User: The target is a DUF2255 family protein from Bacteroidota.

Target sequence: MNPMKQQQFPADFIEYLRSYTLVGVKGGTARETFLNIWMVEVAGRVFARSWAKSNKSWFTAFLEEGAGQLQYGQRVLNVRGVQTHDAELNLLIDDAYKAKYTQEHNLPYVAGITQPEYHYYTMEFIFDGLPA

Starting minibinder: MSLGEIVKKVLKGDEGKAELVMMFLGGLFEEFDDILKSKDDADTKEKLKELKKDFKEKLKKLVKMKLVSKKKVKKLQKKFFKKIDEVQ

In silico complex, binder last:
């Protein structure tokens, strides 16, 4: 496995993911503000899905530029983004959404974002260091 | 008043749903901000027309998913389109 020496996400970020519903994301270099989105973990790996169809979304910014940032509380991480194509992994990501967003008002959104059409819009975030 | 603030106002008293709606529409809010940065461009009218179409489609999905009532979606759409029309 080429990523045997990949940097792990900081432990406090993983704890944040388990405790909070939203994480800020900023893809590419043109945006100045973070967009709050749902984000899930599967065995220490971090994923999010995009609702956006436009060519100017956080998802397409990561596809085009490969890099961006995540924000949790007052902290910021540099990340790379890699589109997820693995069908079995996408089913595990579906399960992670269903397990994390269990409040009744979240369930229709969970049903939506776990539809097969959203497997295409799945990004894995890979930790790429702390900002200077 | 930003588009996100419109959502909070129309869905006042249901902050959990307002947050989800802002997440669901967030990409379109970003696109609107991009258009505003270049609002004097020759293609701005066409971009705003396409943005309105995209908002309409997303708002219709919110009703289909039973996340926002038809009445509140019509109110959101009216307020969004008024804000978009104020450009130019």
């Amino acid at each position: 496995m080429n990523p045997m020496k990949q940097q792990q996400f900081p432990a406090d970020f993983i704890e944040y993911l388990r405790s909070y519903t939203l994480v800020g994301v900023k893809g590419g270099t043109a945006r100045e503000t973070f967009l709050n989105i749902w984000m899930v973990e599967v065995a220490g790996r971090v994923f999010a899905r995009s609702w956006a169809k436009s060519n100017k979304s956080w998802f397409t910014a990561f596809l085009e530029e490969g890099a961006g940032q995540l924000q949790y509380g007052q902290r910021v991480l540099n990340v790379r983004g890699v589109q997820t194509h693995d069908a079995e992994l996408n089913l595990l990501i579906d399960d992670a959404y269903k397990a994390k967003y269990t409040q009744e008002h979240n369930l229709p959104y969970v049903a939506g974002i776990t539809q097969p059409e959203y497997h295409y819009y799945t990004m894995e975030f890979i930790f790429d260091g702390l900002p200077a | 008043m930003s588009l996100g603030e419109i959502v909070k106002k129309v869905l006042k008293g249901d902050e959990g749903k307002a947050e989800l709606v802002m997440m669901f529409l967030g990409g379109l809010f970003e696109e609107f901000d991009d258009i505003l940065k270049s609002k004097d461009d020759a293609d701005t009218k066409e971009k705003l027309k396409e943005l309105k179409k995209d908002f309409k489609e997303k708002l219709k999905k919110l009703v289909k998913m039973k996340l926002v009532s038809k009445k509140k979606v019509k109110k959101l759409q009216k307020k969004f389109f008024k804000k978009i029309d104020e450009v130019q």

Advisor: All structures and binding changes here are computed, not measured.

User: What happens on mutating binder phenylalanine 24 to methionine? It rests against the target's Trp51 and Tyr109.

Advisor: Predicted binding is weaker, and the model finds no reliable placement for the binder. A flexible chain probably replaces a flat ring poorly between these aromatics.

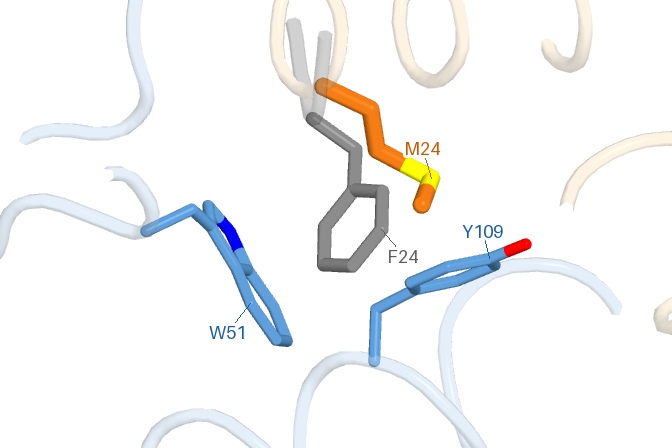
Phenylalanine 24 to methionine beside target Trp51 and Tyr109, with the old side chain gray, the new one orange and target residues blue. These views use one predicted model apiece and draw its polar contacts as dashes; the discussion ignores those that don't recur across predictions.

User: Binder Leu67, in a loop, touches the target's Pro108 and Tyr109. What about leucine 67 to glutamine?

Advisor: This variant is a far better predicted binder and becomes the best design so far. Gln67 stays against Tyr109, while binder Met65 now meets both Pro108 and Tyr109. A polar residue may suit this loop, letting the methionine cover the hydrophobic patch.

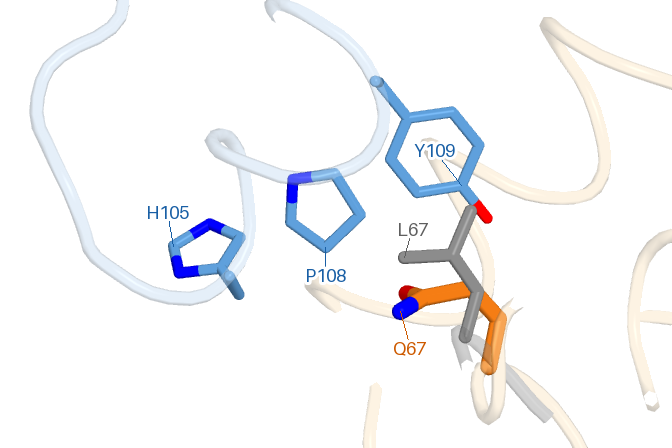
Leucine 67 to glutamine, with target His105, Pro108 and Tyr109.

User: And methionine 22 to arginine, where the binder only grazes the target's Leu35?

Advisor: The mutation is predicted to be neutral and is not kept. Arginine also just brushes Leu35, suggesting this position contributes little.

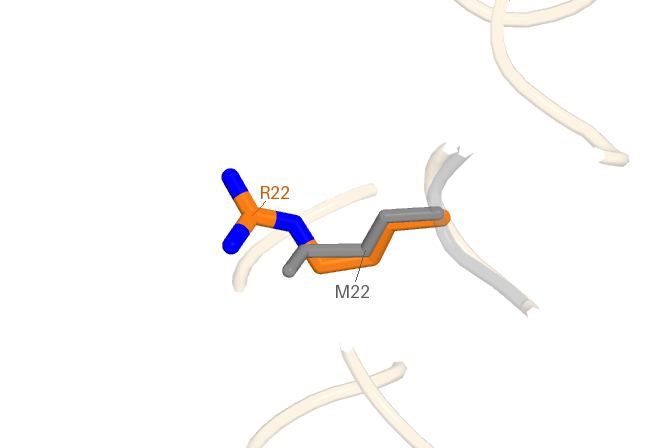
Methionine 22 to arginine, with no target residue close enough to draw.

User: Binder Leu20 lies against the target's Trp38, His105 and Tyr109. How does leucine 20 to arginine fare?

Advisor: Predicted binding is about the same, so leucine stays. Arginine loses Trp38 but keeps the other contacts and hydrogen bonds to His105, perhaps an even trade.

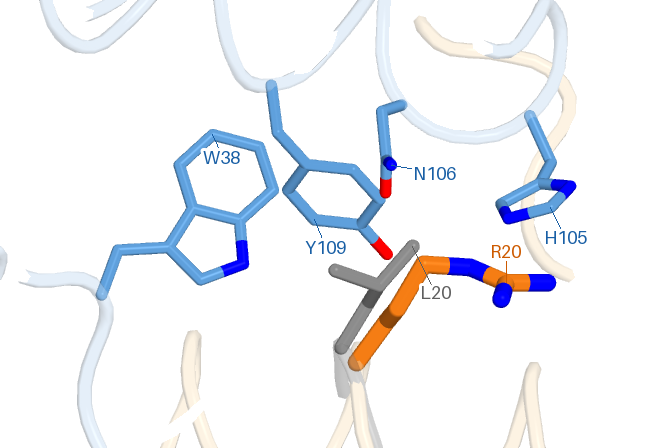
Leucine 20 to arginine, with target Trp38, His105, Asn106 and Tyr109.

User: What about aspartate 34 to threonine? The binder's aspartate forms a salt bridge with target Arg31.

Advisor: The variant is less likely to bind, by the model. Thr34 touches target Lys56 instead, and binder Glu30 shifts its packing from target Arg31 to Ser57. These contacts apparently cannot make up for the lost charge pair.

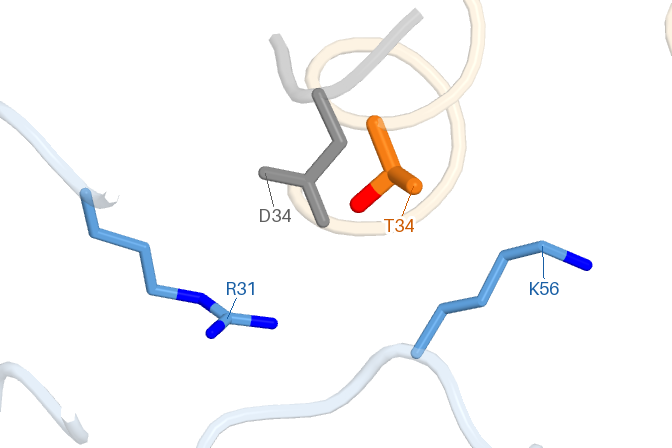
Aspartate 34 to threonine, with target Arg31 and Lys56.

User: Binder Lys58, on the third helix, hydrogen bonds to the backbone of target Trp51. What does lysine 58 to isoleucine do?

Advisor: It is predicted to be strongly deleterious, and the binder's position becomes uncertain. Isoleucine's side chain cannot donate that hydrogen bond, a likely cause.

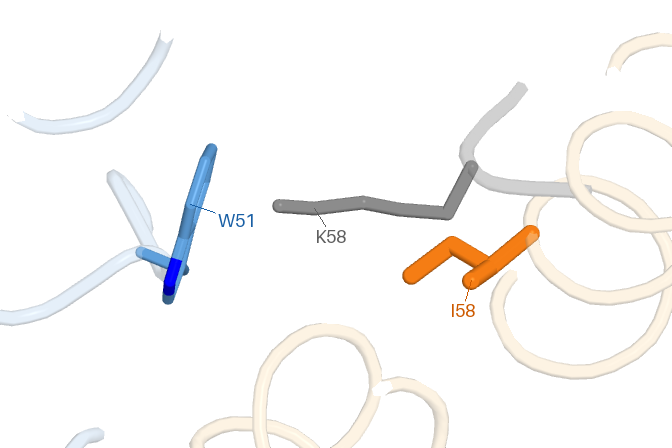
Lysine 58 to isoleucine, with target Trp51.

User: Next is glutamate 30 to alanine. Binder Glu30 contacts the target's Arg31, Leu35 and Trp58, with a salt bridge to Arg31 and a hydrogen bond to Trp58's backbone.

Advisor: Predicted binding is much weaker. Alanine only skims Arg31, presumably having neither the reach nor the charge to hold this site.

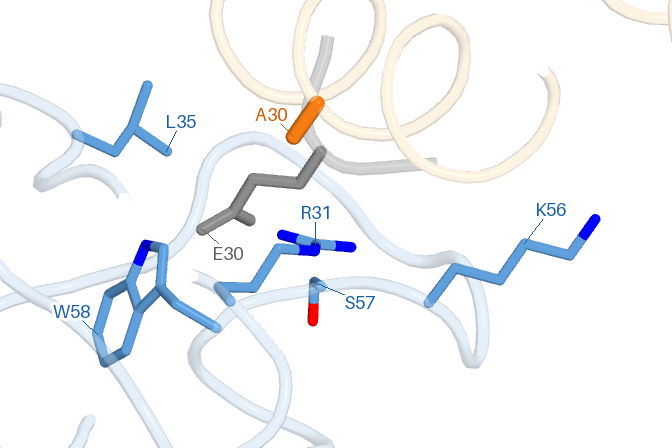
Glutamate 30 to alanine, with target Arg31, Leu35, Lys56, Ser57 and Trp58.

User: Binder Gln67 sits against target Tyr109. How about glutamine 67 to tyrosine?

Advisor: That makes a far poorer predicted binder, so glutamine remains. No dependable arrangement of the complex emerges. The ring may be too bulky here, which would fit glutamine also outdoing the hydrophobic leucine.

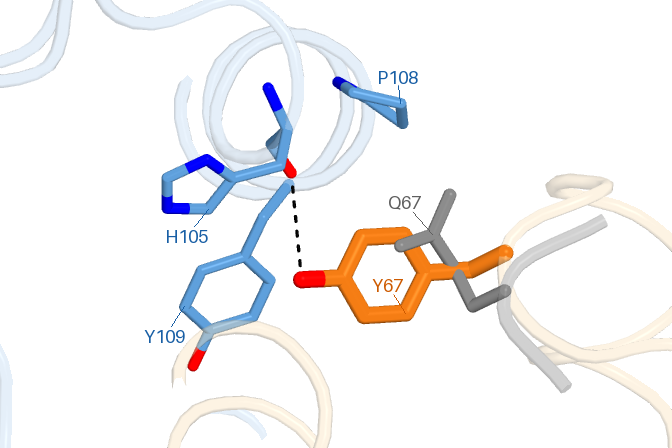
Glutamine 67 to tyrosine, with target His105, Pro108 and Tyr109.

User: What of glutamate 30 to aspartate, at the binder's contact with target Arg31, Leu35 and Trp58?

Advisor: By the model, it is less likely to bind, though the drop is smaller than with alanine. Aspartate keeps the Arg31 salt bridge but loses Leu35 and Trp58, including the backbone hydrogen bond. Length seems to matter alongside charge.

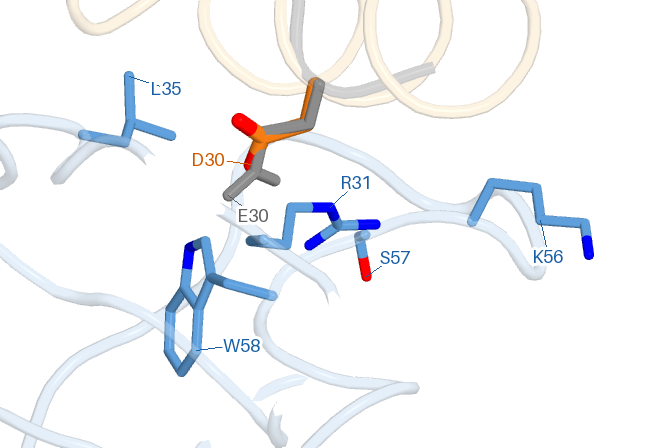
Glutamate 30 to aspartate, with target Arg31, Leu35, Lys56, Ser57 and Trp58.

User: Binder Lys47, on the third helix, has no lasting contact with the target. What about lysine 47 to glutamate?

Advisor: The mutation is predicted to be beneficial and joins Gln67 in the best design so far. Glu47 forms a salt bridge with target Lys56. Binder Asp34 and Ile35 also settle against Lys56, and binder Glu30 reaches target Ser57. Reversing the charge probably turns repulsion into attraction.

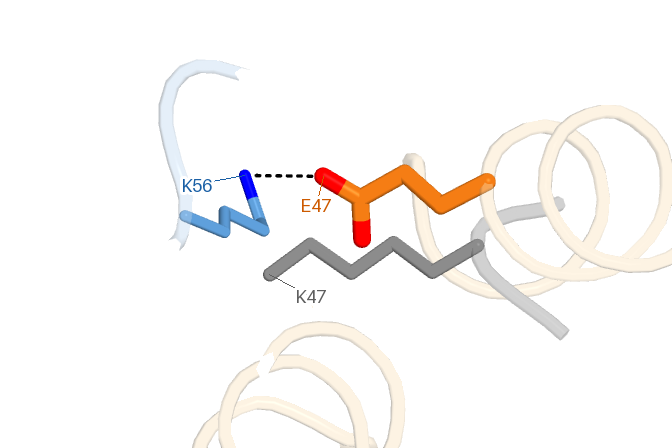
Lysine 47 to glutamate, with target Lys56.

User: And glutamate 47 to aspartate, at that salt bridge to target Lys56?

Advisor: Predicted binding is essentially unchanged, and glutamate is retained. Aspartate makes the same bridge, so charge appears to count more than length here.

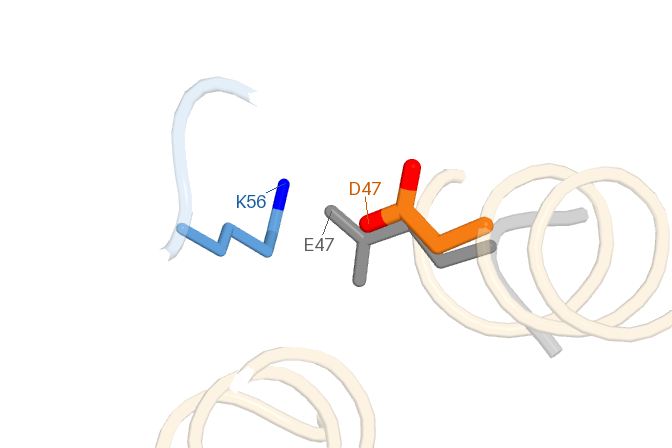
Glutamate 47 to aspartate, with target Lys56.

User: Binder Met23 nestles against the target's Ile37 and Trp38. How does methionine 23 to leucine do?

Advisor: It gives a poorer predicted binder. Leucine keeps Trp38 but loses Ile37, and binder Glu30 leaves target Ser57. Binder Glu31 and Lys58 gain hydrogen bonds to target Ser54 and Tyr118 respectively, and binder Gln67 touches target Pro108, without compensating. Methionine's longer, unbranched chain may simply fit better.

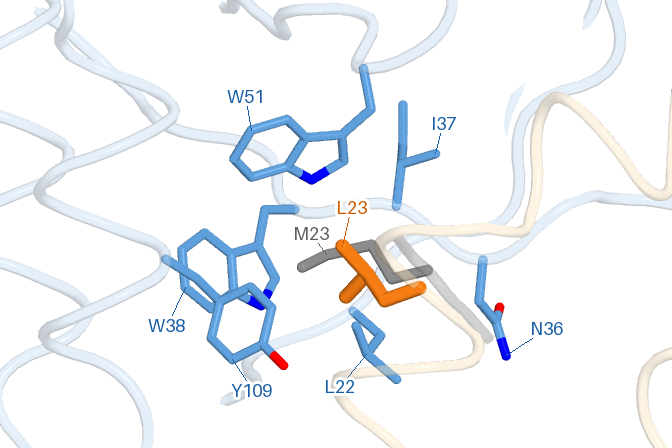
Methionine 23 to leucine, with target Leu22, Asn36, Ile37, Trp38, Trp51 and Tyr109.

User: What about lysine 58 to methionine, where the binder hydrogen bonds to target Trp51's backbone?

Advisor: The model rates this variant far less likely to bind and cannot place it with confidence. Methionine resembles lysine in shape but lacks the amino group. Together with the isoleucine result, this points to that charged donor as the important feature.

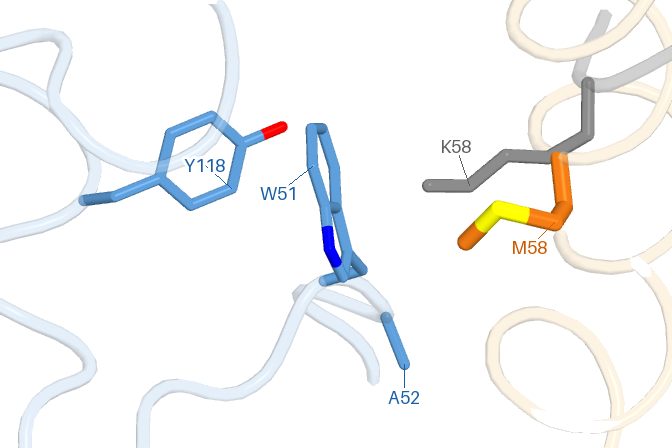
Lysine 58 to methionine, with target Trp51, Ala52 and Tyr118.

User: How about phenylalanine 24 to isoleucine, at the binder's contact with target Trp51 and Tyr109?

Advisor: Predicted binding is far weaker, although isoleucine still touches both. The binder's Gly16 backbone and Glu19 gain hydrogen bonds to target His105 and Thr21 respectively, and binder Met23 meets Trp51. However, binder Glu31, Asp34 and Ile35 all leave target Lys56. Without the ring, the helix may sit differently.

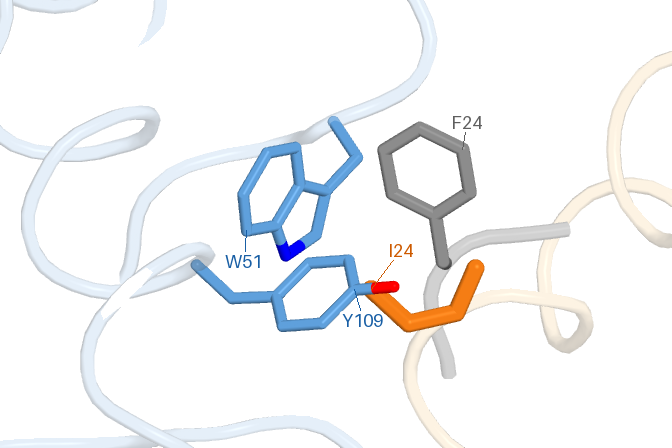
Phenylalanine 24 to isoleucine, with target Trp51 and Tyr109.

User: Binder Glu30 now touches the target's Arg31, Leu35, Ser57 and Trp58. What does glutamate 30 to tryptophan do?

Advisor: A strongly deleterious effect is predicted. Tryptophan touches the same residues but makes neither the salt bridge nor the backbone hydrogen bond. Binder Asp34 and Ile35 lose target Lys56, though binder Glu31 gains a hydrogen bond to target Ser54. Bulk seems no substitute for the carboxylate.

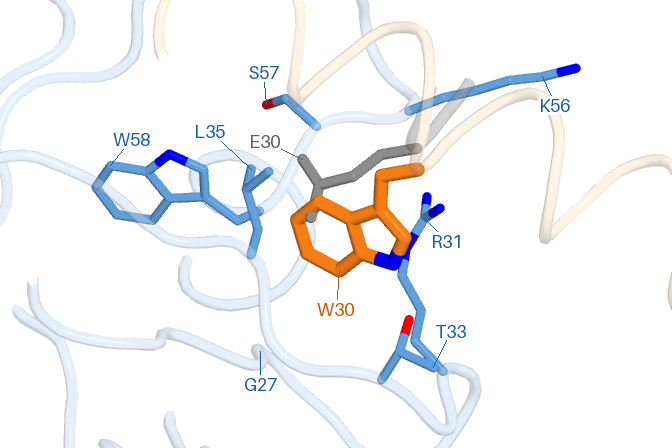
Glutamate 30 to tryptophan, with target Arg31, Leu35, Ser57, Trp58 and neighbors.

User: And phenylalanine 24 to valine, where the binder meets target Trp51 and Tyr109?

Advisor: This variant is much less likely to bind, by the model, which settles on no clear complex. Valine is probably too small. Methionine and isoleucine also fall short, so hydrophobicity alone appears insufficient.

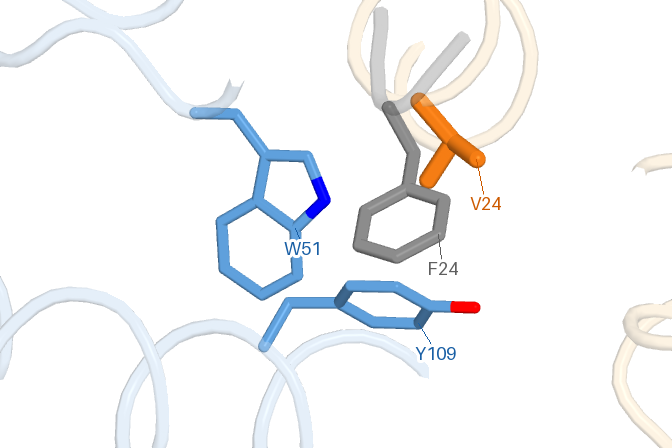
Phenylalanine 24 to valine, with target Trp51 and Tyr109.

User: Binder Gly26 lightly brushes the target's Leu35. What about glycine 26 to alanine?

Advisor: Predicted binding becomes much weaker. Alanine makes the same faint contact, while binder Glu30 loses its packing against target Arg31 and binder Ile35 leaves target Lys56. The added methyl might hold the helix away, but the contacts do not fully explain so large a drop.

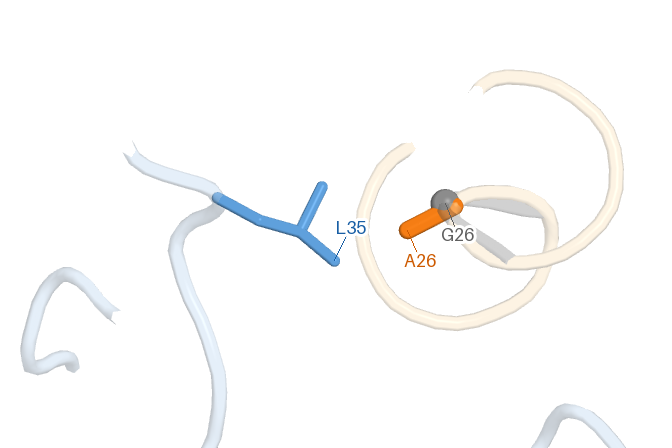
Glycine 26 to alanine, with target Leu35.

User: Which design is best overall?

Advisor: The one combining leucine 67 to glutamine with lysine 47 to glutamate. It is a far better predicted binder than the start, with a confidently modelled interface in which Gln67 also hydrogen bonds to target Tyr109.

Final sequence: MSLGEIVKKVLKGDEGKAELVMMFLGGLFEEFDDILKSKDDADTKEELKELKKDFKEKLKKLVKMKQVSKKKVKKLQKKFFKKIDEVQ

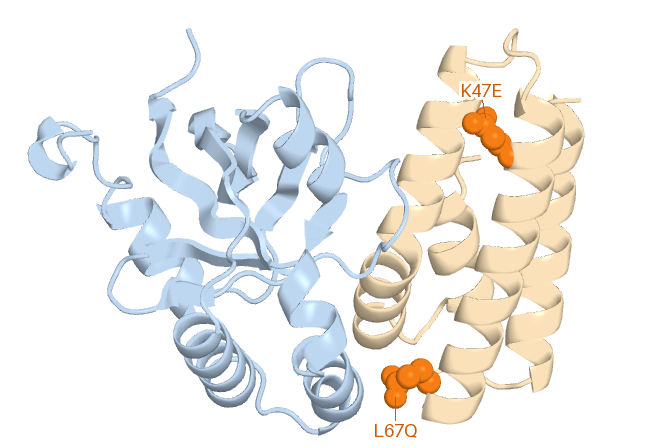
The whole final complex, with the target pale blue, the binder pale orange and the side chains that differ from the start as orange spheres.

User: What does this target want from a binder?

Advisor: The predictions favor hydrophobic packing on the target's aromatics, supported by well-placed charges. The binder's second helix does best with an aromatic ring at 24 against Trp51 and Tyr109, methionine at 23 against Ile37 and Trp38, and glycine at 26. Position 20 accepts leucine or arginine, and 22 accepts methionine or arginine.

The target's Arg31 and Lys56 favor acidic partners. Binder position 30 needs glutamate's charge and reach, 34 prefers aspartate to threonine, and 47 takes either acid. Lysine at binder position 58 supplies a hydrogen bond to the target's backbone, while glutamine at 67 and methionine at 65 cover target Tyr109 and Pro108.

The predictions argue against aliphatic replacements for binder Phe24, hydrophobic replacements for Lys58, shortening or neutralizing Glu30, enlarging Gly26, leucine or tyrosine at 67, and a positive charge at 47 facing the target's Lys56.